The target is the TrbM protein from Pseudomonadaceae: MKLNKLLTSIWLGTLLVASVPAHAKDPCKTVLCMWGKLKGAGTVDNCDSAVSDYFDIIKKKKGKIRWSATADARQDFLDSCPAADSDKTKQINNKFGKLRG

The starting design is an antibody Fv, its heavy (H:) and light (L:) chains each numbered sequentially: VH: EVQLQESGPSLVKPSQTLSLTCSVTGDSVTNIYWSWIRKFPGNKLEYMGYIRLAGNADYHPSLKSRISITRDTSKNQYYLQLNSVTTEDTATYYCASREDLVWGAGTTVTVSS VL: DIVLTQSPATLSVTPGDSVSLSCRASQSVDDDLHWYQQKSHESPRLLIKYASTLESGIPSRFSGSGSGTDFTLSINSVETEDFGMYFCQQDDDSRLTFGGGTKLEIK

Folding the sequences together gives this model.
Amino acid sequence: MKLNKLLTSIWLGTLLVASVPAHAKDPCKTVLCMWGKLKGAGTVDNCDSAVSDYFDIIKKKKGKIRWSATADARQDFLDSCPAADSDKTKQINNKFGKLRG
Amino acid sequence: EVQLQESGPSLVKPSQTLSLTCSVTGDSVTNIYWSWIRKFPGNKLEYMGYIRLAGNADYHPSLKSRISITRDTSKNQYYLQLNSVTTEDTATYYCASREDLVWGAGTTVTVSS
Amino acid sequence: DIVLTQSPATLSVTPGDSVSLSCRASQSVDDDLHWYQQKSHESPRLLIKYASTLESGIPSRFSGSGSGTDFTLSINSVETEDFGMYFCQQDDDSRLTFGGGTKLEIK
């Protein structure tokens, strides 16, 4: 009982200290993945979270999705990649900026 | 209490470049999107384009070959440049926020010989 | 571009009349449709945002309705200060567009 309580306390303390890191968004990976999606690469490996980062950007007002504002926020996310070609990020967002994903 | 004021020439000759300044008070020019809109004789309104948070701009396709929208963050101003103007560019030019449009007072520009 | 068609082009009324102004979009704009008033030599003034939300400081005789493609601005008991141009604007698309306007004039 004492060892189990101690091990349980260590595990609880370890879990609290070693909390799962928040997913860090990577706009440059998203640009690469979404460019691949735009060009018809189909399902691209290791892109699920980066694609979700893009499509999970949603702007709402009064409980409704505002698609123009959503597209603007998605464009800003792609453009936060310093290496991204603005012509390519515009093409991505023209196709996908107003889609639910 | 966002306030916008246009400034620039009231007369421009054909083939020249129209340059306008929008002075912004009550918010930073980097915090939201800022646009240019013009009203032709006959009351037609045209959305010309806007500058985004990072300083890049999106333009109406009909103007893309001759329009530039830029900003100066140290002056809290943004600018319209329209090249190769014709008499058909005669209009009242407004600066405005893009969302929940807050309009400037407008400045009338005549393009004439 | 999304075309906004306003009708009628001109409404001639006597103060005290109630009127309705129409705006029709070429495709759905959901409720991302806004109404402006512009009097001579003034900046446009926002009246209604998101189809039906009255902007702060706008008299309650103004109201908006509709969604999708068909929208209406209503003015109950027009006052002399209400004469001028009215136009709708959509921002459902990043290329904002405006209607051609309705002129509200005194009969």

Every structure and binding outcome here is a computed prediction rather than a measurement.

H:L53 rests against target D76, and H:D58 forms a salt bridge with target K90. How does a variant with L to H at position H:53 and D to Q at position H:58 compare with the starting design in predicted affinity?

Prediction: It falls short. No reliable pose emerges, so its contacts are unknown. Removing the charge facing target K90 may contribute, but the two mutations cannot be separated here.

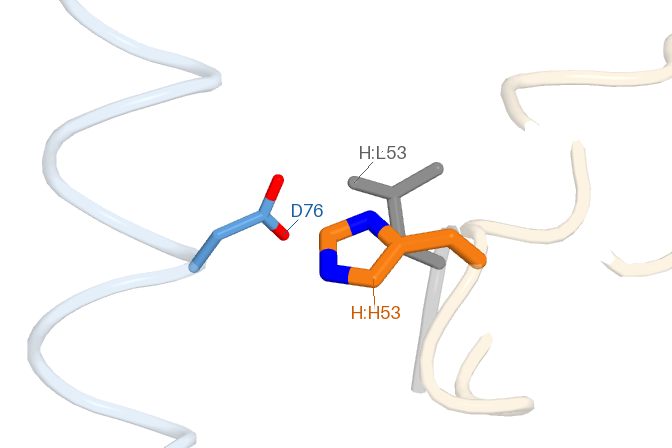
L to H at position H:53 is overlaid on the earlier pose, with the old side chain gray, the new one orange and target D76 blue. The close-ups each come from a single predicted structure, whose polar contacts are dashed; the description keeps to bonds found in a majority of the models.

Weaker or stronger: the binder with only L to Y at position H:53, replacing the leucine that lies against target D76?

Prediction: Weaker. The binding arrangement is uncertain, though a bulky aromatic ring may fit poorly beside that aspartate.

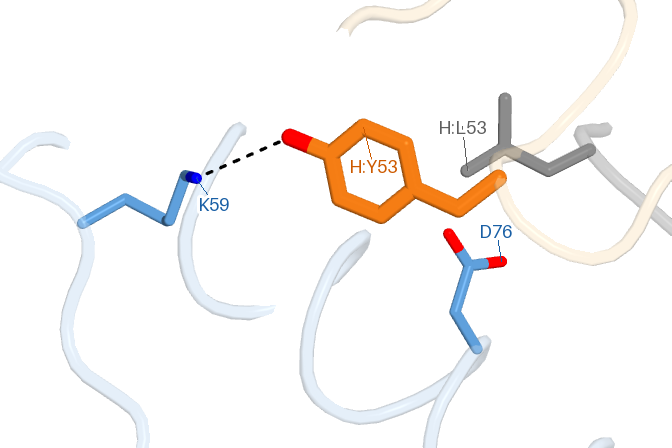
L to Y at position H:53 appears with target K59 and D76.

L:D31 makes salt bridges with target K64 and R66. How would modelled binding shift with D to F at position L:31?

Prediction: It would likely weaken. The new contacts cannot be assigned, but phenylalanine has no charge to offer two basic residues, a plausible reason for the loss.

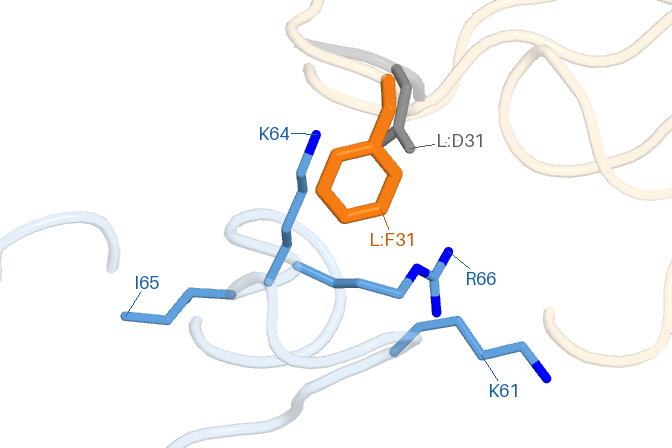
D to F at position L:31 is shown with target K61, K64, I65 and R66.

Does L to Q at position H:53, putting a polar amide where leucine touches target D76, improve predicted binding, or is it a liability?

Prediction: It is a liability. Glutamine can in principle donate a hydrogen bond to aspartate, but no dependable pose shows one or explains the decline.

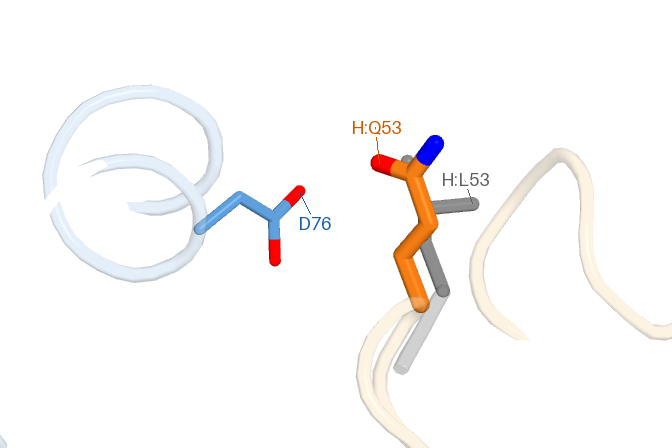
L to Q at position H:53 is overlaid on the earlier pose beside target D76.

Would L to I at position H:53, exchanging the leucine against target D76 for its isomer, help or hurt the modelled interaction?

Prediction: It would hurt, and the starting design remains the best design so far. The pose is unresolved. Since isoleucine is similarly hydrophobic but branches nearer the backbone, shape may matter here.

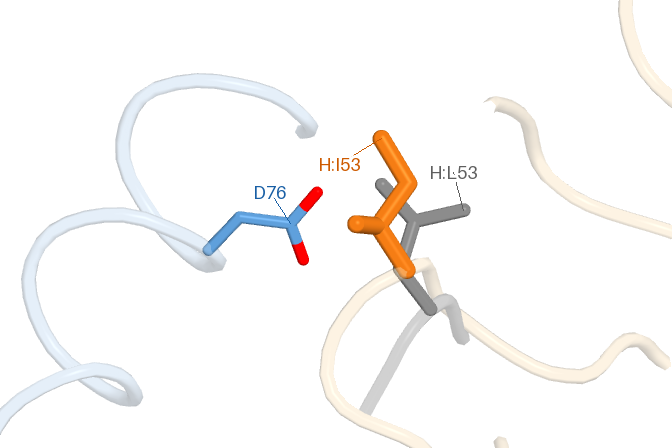
L to I at position H:53 appears beside target D76.

H:N56 hydrogen-bonds to target D79, while L:S52 only grazes target K62. How does a variant with N to S at position H:56 and S to D at position L:52 compare with the best design so far in predicted affinity?

Prediction: It outperforms it by a wide margin, and both mutations carry forward. H:S56 keeps the bond to target D79, and L:D52 forms a salt bridge with target K62. The backbones of H:L53 and H:A54 gain hydrogen bonds to target D76. H:R52 now packs against target D76, but loses its salt bridge there and its bond to the backbone of target D72. The new charge pair and a resettled CDR-H2 loop may both help, though neither mutation is tested alone.

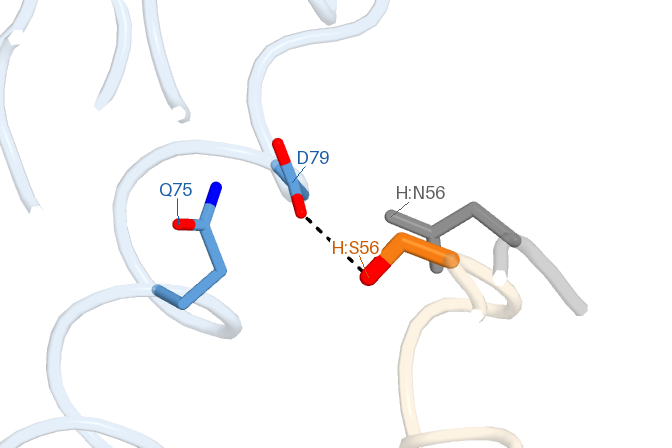
N to S at position H:56 is shown with target Q75 and D79.

H:L53 now meets target D76 through both packing and a backbone hydrogen bond. Weaker or stronger: the binder with L to K at position H:53?

Prediction: Stronger, and the lysine is kept. The backbone bond persists, the packing disappears, and the salt bridge from H:D58 to target K90, seen at the start, registers again. Lysine forms no salt bridge itself, but longer-range attraction to the acidic target helix could distinguish it from histidine, tyrosine, glutamine and isoleucine. Those mutations belong to an earlier design, however, so the comparison is imperfect.

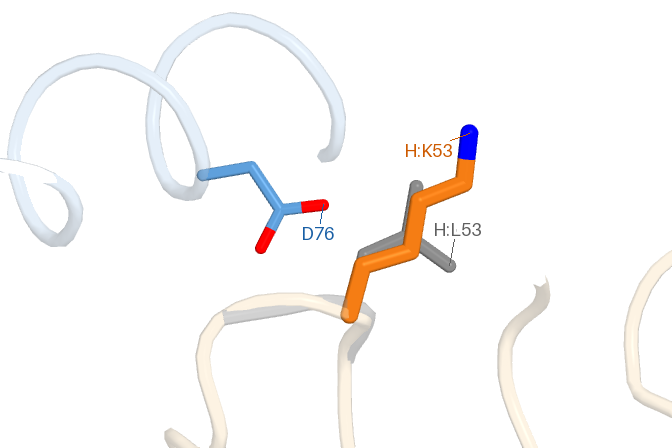
L to K at position H:53 appears beside target D76.

H:Y33 packs against target D72 and D76, hydrogen-bonding to the former's backbone and to the latter. H:R52 forms a salt bridge with target D72 and leans on target Q75 and D76. How would modelled binding shift with Y to K at position H:33 and R to Y at position H:52?

Prediction: It would likely weaken sharply. No trustworthy pose results. Losing both the ring's packing and the arginine's charge pair may undo the grip on this helix, though either could dominate.

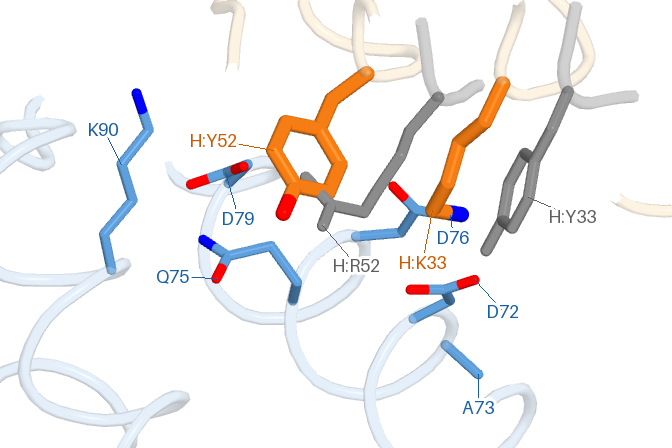
Y to K at position H:33 and R to Y at position H:52 appear with target D72, A73, Q75, D76, D79 and K90.

H:S56 hydrogen-bonds to target D79. L:Y50 lies against target K61, K62 and R66, with a backbone hydrogen bond to K62. Does combining S to D at position H:56 with Y to L at position L:50 improve predicted binding, or is it a liability?

Prediction: It is a serious liability. With the pose uncertain, two explanations remain open: aspartate may repel target D79, and leucine may lack the broad face on which long basic side chains can rest.

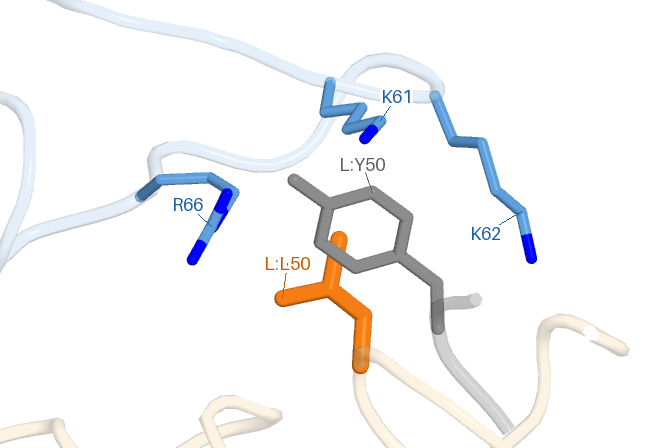
Y to L at position L:50 is shown with target K61, K62 and R66.

Consider the same serine, bonded to target D79, and the same tyrosine, against the target's basic loop. Would S to T at position H:56 with Y to F at position L:50 help or hurt the modelled interaction?

Prediction: Neither, really, and the variant is not kept. H:T56 retains the hydrogen bond and adds packing on target D79. L:F50 preserves the tyrosine's contacts, suggesting the ring matters more than the hydroxyl. Losses elsewhere may offset any gain: H:Y33 gives up its hydrogen bond to target D76, and H:A57 and H:D58 their bonds to target K90.

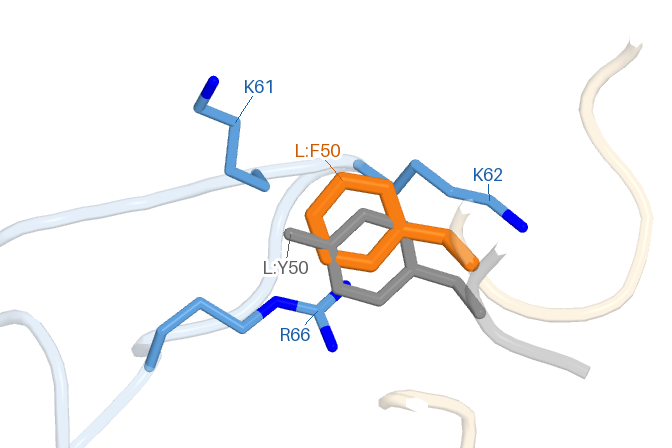
Y to F at position L:50 appears with target K61, K62 and R66.

H:Y33 engages target D72 and D76 through packing and hydrogen bonds. How does a variant with Y to Q at position H:33 compare with the best design so far in predicted affinity?

Prediction: It falls short. Glutamine still touches target D72 and hydrogen-bonds to target D76, but loses the bond to the former's backbone and the packing on the latter. H:K53 picks up packing on target D76, while H:D58 loses its salt bridge. A slender amide apparently does only part of tyrosine's job.

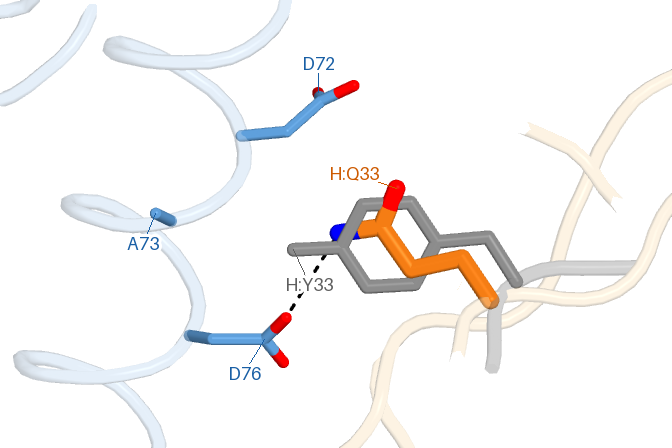
Y to Q at position H:33 is shown with target D72, A73 and D76.

On the heavy chain, H:Y50 both touches and hydrogen-bonds to target D72. Weaker or stronger: the binder with Y to R at position H:50?

Prediction: Much weaker. Arginine does form a salt bridge with target D72, but target D76 loses its packing with H:R52 and its backbone bonds from H:K53 and H:A54. Since H:R52 and H:R98 already pair with target D72, a third arginine may crowd the site and displace the loop.

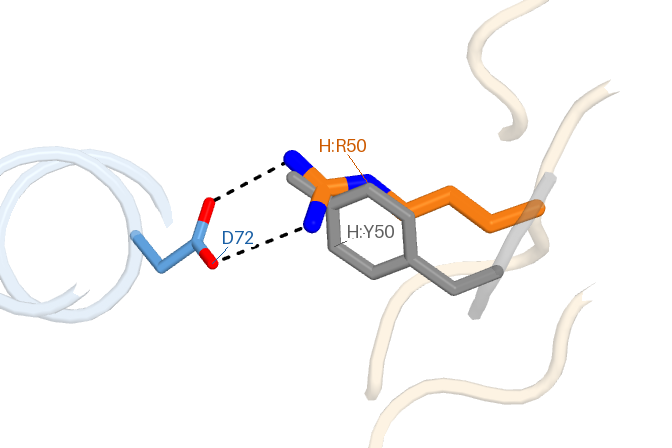
Y to R at position H:50 appears beside target D72.

H:R52 pairs with target D72 and packs along target Q75 and D76, while L:D31 now bridges target K62, K64 and R66. How would modelled binding shift with R to N at position H:52 and D to Y at position L:31?

Prediction: It would likely weaken greatly. H:N52 merely brushes target Q75 and D79, and L:Y31 only packs against target K64. H:Y50 lets go of target D72, and H:K53 trades its backbone bond to target D76 for packing and a salt bridge. L:D91 gains a salt bridge with target R66, but these additions seem unable to replace the charge pairs lost from both chains.

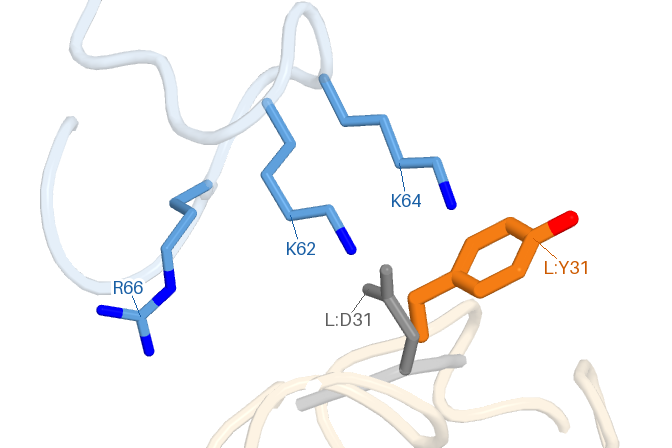
D to Y at position L:31 is shown with target K62, K64 and R66.

H:R98, in CDR-H3, forms a salt bridge with target D72, whereas L:D30 scarcely reaches target K64. Does R to F at position H:98 with D to V at position L:30 improve predicted binding, or is it a liability?

Prediction: It is a liability. H:F98 hardly contacts target D72, although L:V30 settles against target K64. L:Y50 gains a hydrogen bond to target K61 but loses its packing on target R66, and both bonds to target K90 disappear. The missing arginine charge is a plausible cause, but the valine could also contribute.

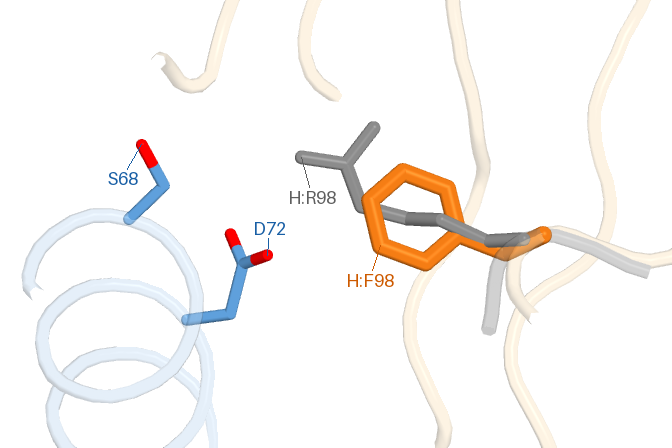
R to F at position H:98 appears with target S68 and D72.

In CDR-L3, L:D91 now only skims target S68, and L:R95 has no lasting target contact. Would D to S at position L:91 with R to L at position L:95 help or hurt the modelled interaction?

Prediction: It would help, and both mutations are kept. The new residues touch the target no more than the old ones, so their own contacts do not explain the gain. Elsewhere, L:S94 gains a hydrogen bond to target K98 and H:R52 adds packing on target D72, suggesting an indirect adjustment.

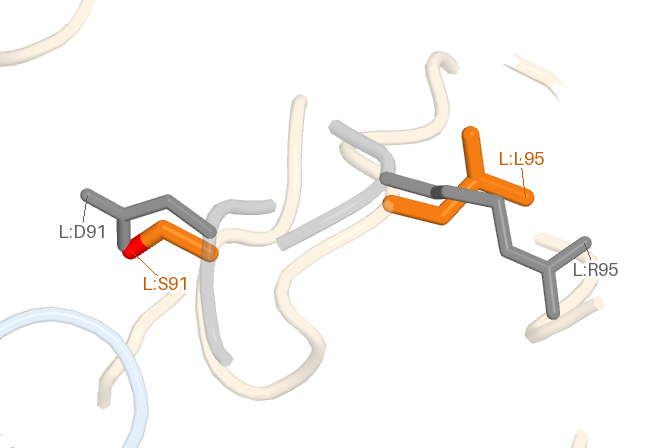
D to S at position L:91 and R to L at position L:95 are shown, with no target residue near enough to draw.

This last variant is the best overall, predicted to bind far better than the starting design. It carries H:K53, H:S56, L:D52, L:S91 and L:L95.

Its sequence is: VH: EVQLQESGPSLVKPSQTLSLTCSVTGDSVTNIYWSWIRKFPGNKLEYMGYIRKAGSADYHPSLKSRISITRDTSKNQYYLQLNSVTTEDTATYYCASREDLVWGAGTTVTVSS VL: DIVLTQSPATLSVTPGDSVSLSCRASQSVDDDLHWYQQKSHESPRLLIKYADTLESGIPSRFSGSGSGTDFTLSINSVETEDFGMYFCQQSDDSLLTFGGGTKLEIK

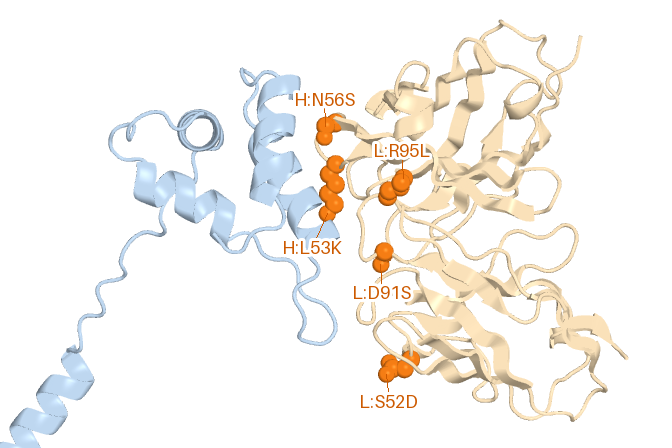
The final complex shows the target in pale blue and the binder in pale orange, with side chains that differ from the start as orange spheres.

What, then, does this target want? The predictions favor a binder that complements two oppositely charged patches. Against the acidic helix bearing target D72, D76 and D79, they favor tyrosines at H:33 and H:50 for packing and hydrogen bonds, arginines at H:52 and H:98 for salt bridges, lysine at H:53, and a small hydroxyl side chain at H:56. The CDR-H2 backbone also bonds to target D76 and K90, and an acid at H:58 pairs with that lysine.

Against the basic loop bearing target K61, K62, K64 and R66, they favor aspartates at L:31, L:32 and L:52, with an aromatic ring at L:50. L:D93 and L:S94 engage target K98, flanked by the uncharged pair L:S91 and L:L95. Several of these preferences rest on paired mutations or on contacts alone.

The predictions disfavor trading salt-bridging residues for aromatic ones, giving up the interface rings, and probably placing an acid opposite target D79. Even a new salt bridge looks a poor bargain when it costs the CDR-H2 backbone its hold on the target helix.